Nanobody edits against an Xre-like antitoxin domain

The target is an antitoxin Xre-like helix-turn-helix domain-containing protein from Idiomarinaceae.

Target sequence: MSYALSVNPIVFKERNNAYTLNDDQVAVSRFKRILEEWGVQPALWANILVGISIQTIEAPEQKLDQRLTPDQRERLFLVASYDDALKALFLQEQHRREWIQNKHQSLDGYSPLDILTCGSLLAMDELNDYLQRIIRS

Starting nanobody, numbered sequentially: EVQLVESGGGLVQAGGSLRLSCAASGSSLFSGLVRWYRQAPGKQRELVASIAADGTIKYVDSVKGRFTISRDNAENTLYLQMNSLKPEDTAVYYCWDALVALTFGGYWGQGTQVTVSS

Here is the predicted structure of the unmutated complex.
């Protein structure tokens, strides 16, 4: 363990317990907007936010009726983190979109979209570590 | 495979000037975050200068006022103008581009050697 292991279990629990249903609805709305900007088809959204239906993601303010799990919140946080990182790296939306969708040698020939849609939170966290390392390099 | 090609290094007396260039074969780059790094023997590679995606330019303190980073998007080239060179500037200099870095991971060109004699 000790990947970027600054995770304090008490702080993690406190933050997750502090999230309201409304906070979760807003976070899902942001997730939708980010995926739309990246050109990710709605059919794939539930592969990234595992356990939430496409219909709920399309209209979280009307259809999300229970609080998200910590796993689901981490997925939303990671996607927001990718968006922030890519905006720091590229001014143009098209470059960010292309990077998300295209296959890259540095990712063993996979695309970031392949990684996001595989269902693994660990894979999503590894992609975030990759982006942060490149920015800090 | 994409290559970043640094050039313009050489041997120069202290107080002299050099202009480094960085070109990429086979693609149009340098439109996002770009950087110059340097690595002296036995030391870690260090950031020298950057142009952020929004155009903001930053330098490490030791080169401020002496070095100027610039880019020419029409020529797809990144530059580092180095004036008032000091022996401590001796290093291999490397360019860095966000698209290349994200696509190939920490890929580095061969760099260009700068040697400043006292």
């Amino acid at each position: 363990m000790s990947y970027a292991l600054s995770v304090n279990p008490i702080v993690f629990k406190e933050r997750n317990n502090a999230y309201t249903l409304n906070d979760d609805q807003v976070a899902v709305s942001r997730f939708k907007r980010i995926l739309e900007e990246w050109g990710v088809q709605p059919a794939l959204w539930a592969n990234i936010l595992v356990g939430i239906s496409i219909q709920t993601i399309e209209a979280p303010e009307q259809k999300l009726d229970q609080r998200l799990t910590p796993d689901q919140r981490e997925r939303l946080f990671l996607v927001a983190s990718y968006d922030d990182a890519l905006k720091a790296l590229f001014l143009q939306e098209q470059h960010r979109r292309e990077w998300i969708q295209n296959k890259h040698q540095s990712l063993d020939g996979y695309s970031p979209l392949d990684i996001l849609t595989c269902g693994s939170l660990l894979a999503m966290d590894e992609l975030n570590d990759y982006l942060q390392r490149i920015i800090r390099s | 495979e994409v290559q970043l090609v640094e050039s313009g290094g050489g041997l120069v007396q202290a107080g002299g000037s050099l202009r480094l260039s960085c070109a990429a074969s086979g693609s149009s780059l340098f439109s996002g975050l770009v950087r110059w790094y340097r690595q002296a023997p036995g030391k870690q590679r260090e950031l020298v200068a950057s142009i952020a995606a929004d155009g903001t330019i930053k330098y490490v303190d030791s080169v401020k006022g002496r070095f100027t980073i610039s880019r020419d998007n029409a020529e797809n080239t990144l530059y580092l103008q180095m004036n008032s060179l000091k022996p401590e500037d001796t290093a291999v200099y490397y360019c860095w581009d966000a698209l290349v870095a994200l696509t190939f991971g920490g890929y580095w060109g061969q760099g260009t050697q700068v040697t400043v004699s006292s």

All structures and binding effects here come from computation rather than measurement.

The first trial, R35N/L99F, leaves predicted binding essentially unchanged. In CDR1, R35 hydrogen-bonds to the target's C-terminal I134, I135 and S137, whereas the shorter asparagine keeps no lasting contact. In CDR3, F99 rests against target F90 as leucine did. The arginine's bonds may be dispensable, or the phenylalanine may offset their loss. The starting design remains the parent.

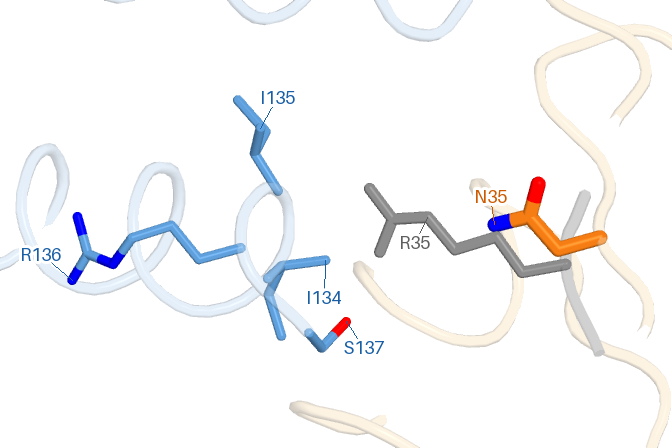
R35N beside target I134 to S137, with the old side chain gray, the new one orange and target residues blue. The close-ups each come from a single predicted structure, whose polar contacts are dashed; the description keeps to bonds found in a majority of the models.

S31Y/L33M, both in CDR1, is predicted to boost binding. S31 only grazes target H95, while the tyrosine ring lies against it. M33 preserves leucine's side-chain contact and backbone hydrogen bond with target L89. The added contact with the histidine is a plausible contributor, though either edit could be responsible. This becomes the parent.

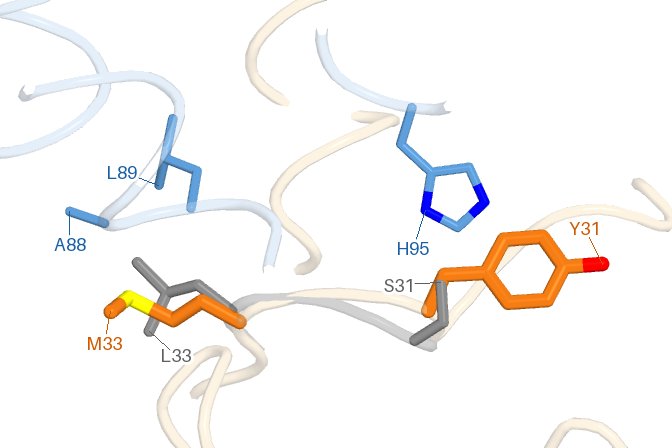
S31Y/L33M with target A88, L89 and H95.

With G105A/G106I in CDR3, predicted binding is sharply reduced. The backbone hydrogen bond from G105 to target Y130 disappears, as does the faint contact of G106 with target I134, and neither replacement engages the target. Glycine permits backbone angles that other residues resist, so the pair may distort the loop. Both edits are dropped.

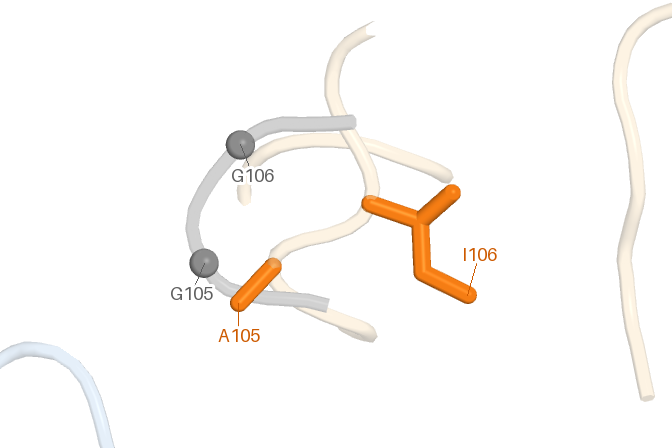
G105A/G106I, with the old binder overlaid on the new pose and no target residue near enough to draw.

W96Y/T103Q is predicted to be strongly deleterious. The CDR3 tryptophan covers target I134 and S137 and hydrogen-bonds to the serine, while tyrosine offers only a bond to the backbone of target I134. Q103 retains threonine's backbone bond to target S106. Losing the broad indole surface seems the likelier cause, and the parent stays.

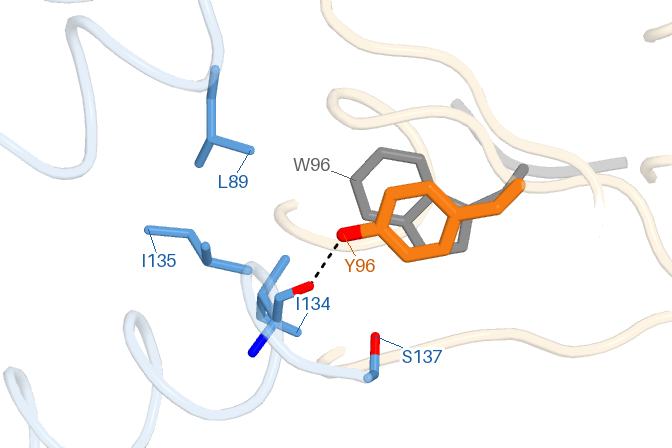
W96Y with target L89, I134, I135 and S137.

L102Y/F104H, also in CDR3, greatly diminishes predicted binding. In the parent, L102 nestles among target L89, F90, W99 and I134, while F104 only skims the surface. The variant cannot be placed reliably, so its contacts are unknown. A rigid, polar-tipped tyrosine may fit that hydrophobic pocket poorly. Neither edit is kept.

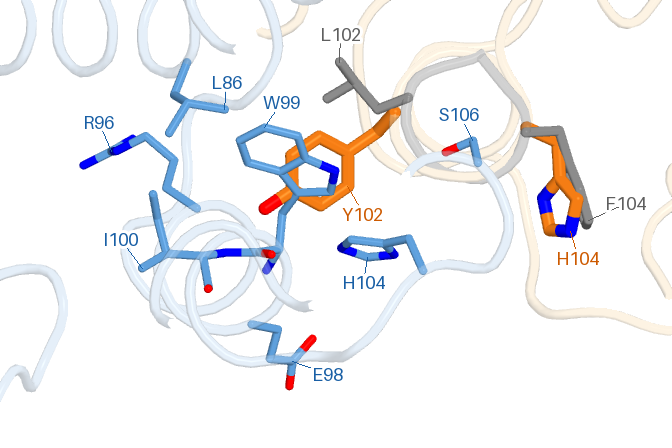
L102Y/F104H overlaid on the parent's pose, with target residues including W99, H104 and S106.

For G32M/A53L, predicted binding is again heavily reduced. G32 in CDR1 sits at the edge of target L89 and F90, and A53 in CDR2 fits against target L89, F90 and L91. No dependable binding arrangement emerges for the variant. Larger side chains might crowd this close approach, and the pair is discarded.

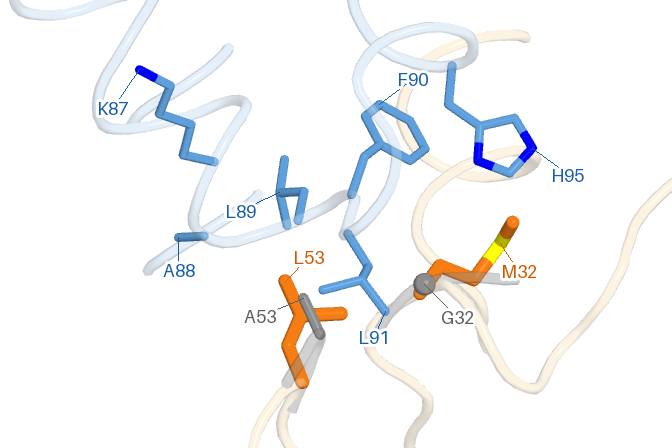
G32M/A53L with target K87 to L91 and H95.

The CDR3 pair A98S/F104I is predicted to diminish binding. A98 touches target L89 and F90. Serine keeps the first contact and hydrogen-bonds to that leucine's backbone, but loses the phenylalanine. I104 gains a backbone bond to target S106, while binder W96 loses its bond to target S137. The new bonds may not repay what is lost, including the cost of putting a hydroxyl against a nonpolar patch. The parent stands.

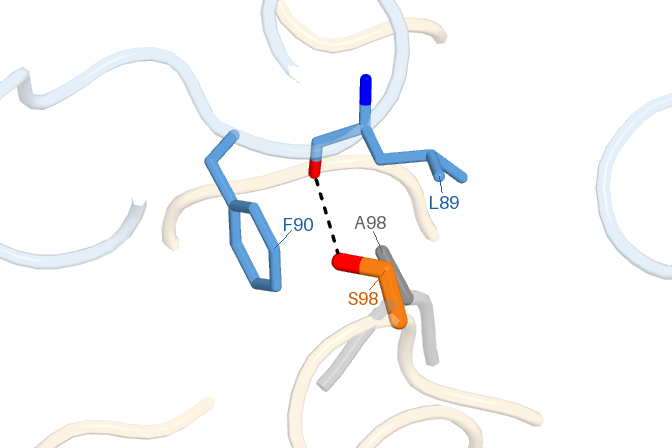
A98S with target L89 and F90.

A98N/L102F is predicted to be highly deleterious. Both original residues contact target L89 and F90, and the variant has no trustworthy modelled pose. Asparagine adds polarity and size, while phenylalanine is bulkier than leucine. Both aromatics tried at binder position 102 now accompany a large loss, which suggests limited room, although neither was tested alone. The edits are set aside.

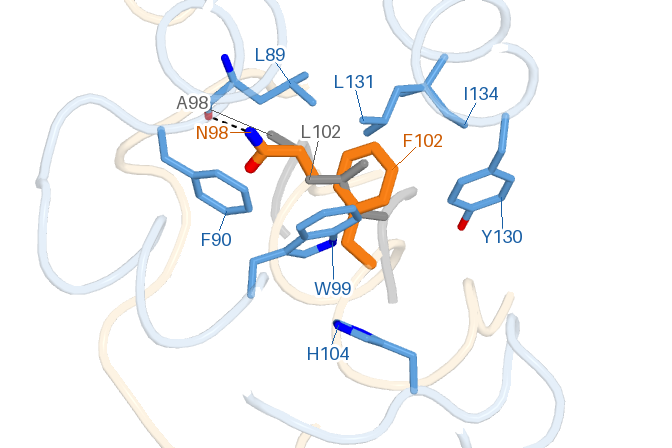
A98N/L102F with target residues including L89, F90, W99 and I134.

G32A/A53Y also brings a steep reduction in predicted binding. The parent's close fit around target L89 to L91 gives way to an uncertain placement. Alanine adds only a methyl group, but tyrosine adds a whole ring, so crowding at either position could be responsible. The parent keeps G32 and A53.

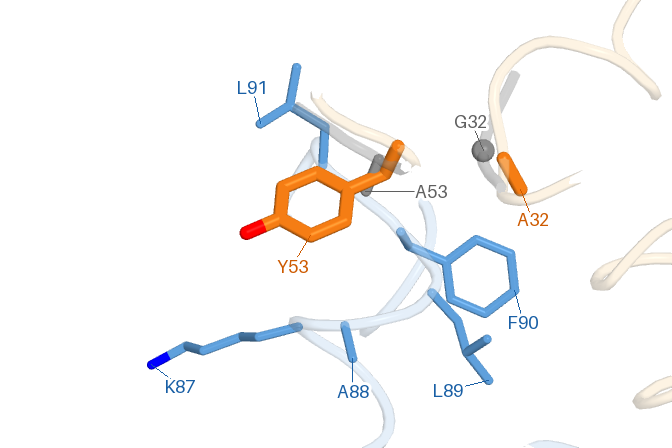
G32A/A53Y with target K87 to L91.

With Y31D/G106S, predicted binding is improved. Residue 31 leaves target H95 for the adjacent loop, where aspartate leans on target L91 and hydrogen-bonds to Q92. A short carboxylate is a natural partner for a glutamine amide. Binder M33 now reaches target A88, and framework L47 meets target S137. The new serine makes no persistent contact, which points toward the aspartate without isolating it. This is the new parent, carrying D31, M33 and S106.

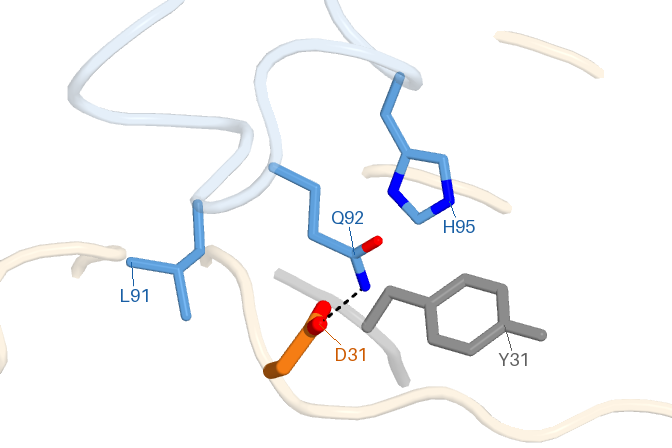
Y31D with target L91, Q92 and H95.

D31S/M33L is predicted to diminish binding substantially. It restores the starting CDR1, leaving G106S as the only edit. Serine merely brushes target L91, Q92 and H95, and leucine holds target L89 but misses A88. Binder A53 also loses its contact and backbone bond with target A88. G106S alone therefore cannot sustain the predicted gain, and D31 and M33 are retained.

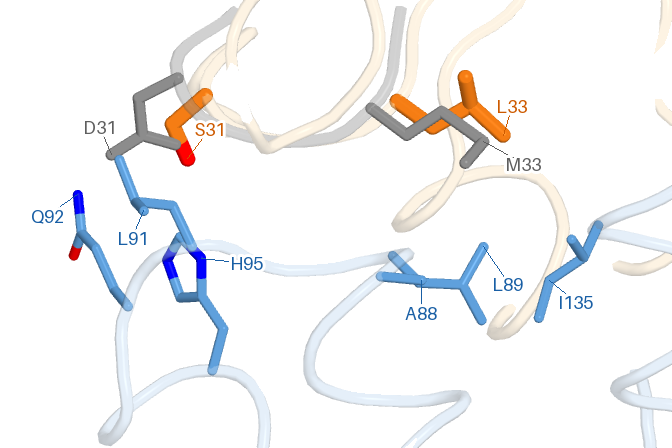
D31S/M33L with target residues including A88, L89, L91 and Q92.

G32P/A52Y leaves predicted binding far below the parent's. Proline gains contact with target F90, while Y52 in CDR2 remains as marginal to target A88 as alanine was. Binder D31 shifts its hydrogen bonding to the backbone of target L91 and Q92, and binder M33 and A53 stop resting on target A88. Proline's constrained backbone or tyrosine's bulk may unseat these loops. Neither is carried forward.

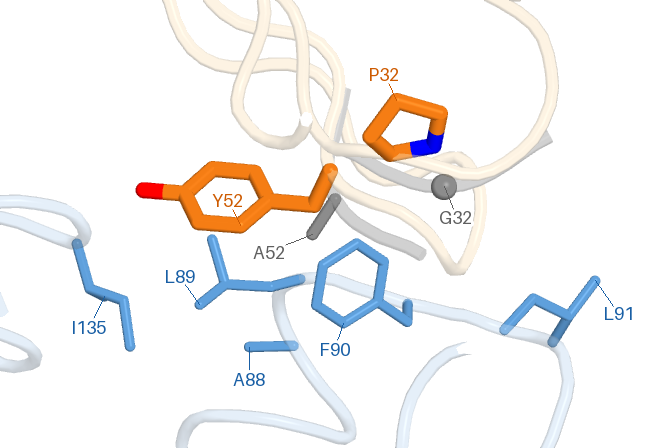
G32P/A52Y with target A88 to L91 and I135.

The CDR1 pair D31W/M33Y is predicted to be strongly deleterious. Tryptophan lies against target H95, giving up aspartate's contacts with target L91 and Q92. Y33 keeps the contact and backbone bond with target L89 but loses A88, and binder A53 loses its backbone bond there too. The extra aromatic surface apparently cannot replace these interactions, so the parent stays.

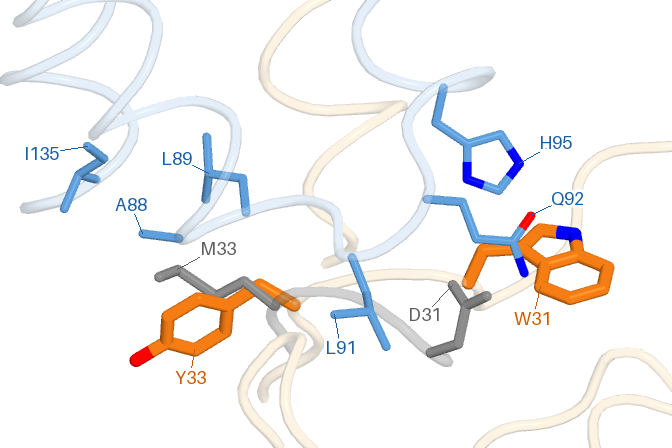
D31W/M33Y with target residues including A88, L89, Q92 and H95.

A52G/L102I is predicted to be neutral. Glycine gives up a marginal contact with target A88. Isoleucine keeps target F90 and W99 and trades I134 for L89 and L131, consistent with a pocket that accepts aliphatic side chains of this size. Binder D31 switches its hydrogen bond from target Q92 to H95, and M33 loses target A88, so those particular contacts seem replaceable. The parent is retained.

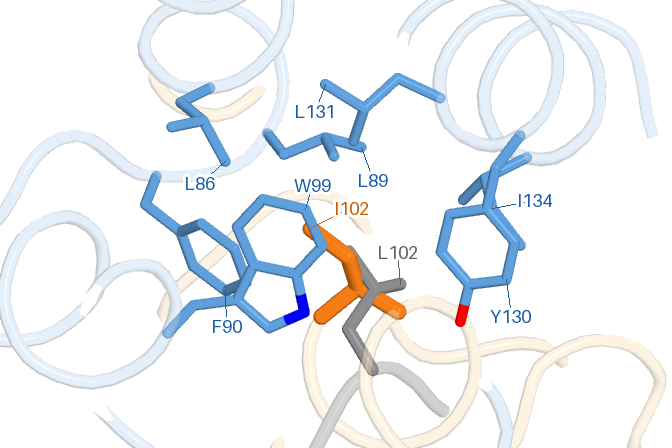
L102I with target residues including L89, F90, W99 and L131.

With D31K/A98V, predicted binding is greatly reduced. Lysine reverses the charge and lies along target H95, without aspartate's hydrogen bond. Valine adds contact with target F90 alongside L89, but binder M33 and A53 lose interactions with target A88. Either the long cationic side chain or the branched valine could upset the fit, and both are dropped.

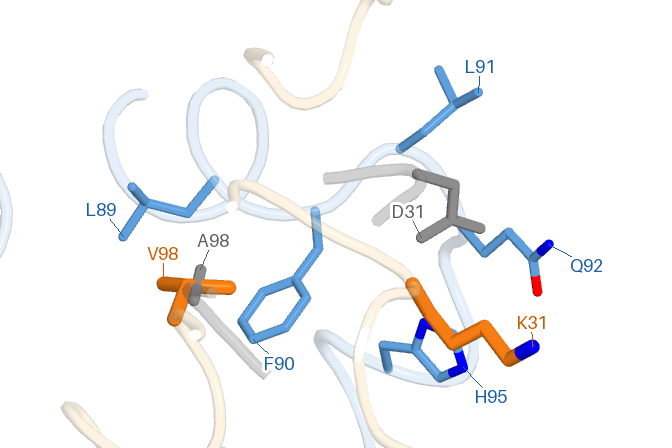
D31K/A98V with target L89 to Q92 and H95.

The best design overall comes from the tenth trial and carries S31D/L33M/G106S relative to the start. Its predicted binding is greatly improved, though the modelled interface has only moderate confidence.

Final sequence: EVQLVESGGGLVQAGGSLRLSCAASGSSLFDGMVRWYRQAPGKQRELVASIAADGTIKYVDSVKGRFTISRDNAENTLYLQMNSLKPEDTAVYYCWDALVALTFGSYWGQGTQVTVSS

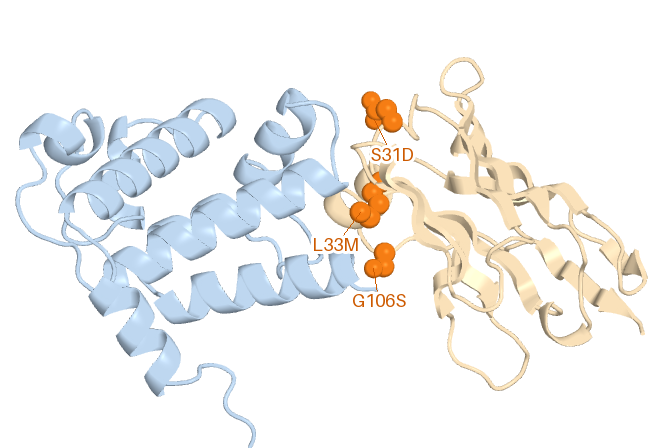
The final complex, with the target pale blue, the binder pale orange and side chains that differ from the start as orange spheres.

The predictions favor a binder that covers the target's hydrophobic A88 to L91 stretch, W99 and I134 with closely fitting side chains. Flexible M33 and small A53 sit against that stretch and hydrogen-bond to its backbone. In CDR3, they favor tryptophan at 96 over target I134, alanine at 98 against target L89, and leucine or isoleucine at 102 beside target F90 and W99. Binder position 99 appears to accept leucine or phenylalanine. At the polar edge, aspartate is preferred at 31, within reach of target Q92 or H95. Binder R35 bonds to the target's C-terminal backbone but may be replaceable.

Since the edits came in pairs, the cautions are provisional. The predictions favor keeping G32 and G105 and avoiding bulk at 53, larger or polar residues at 98, aromatics at 102, and tryptophan or lysine in place of D31.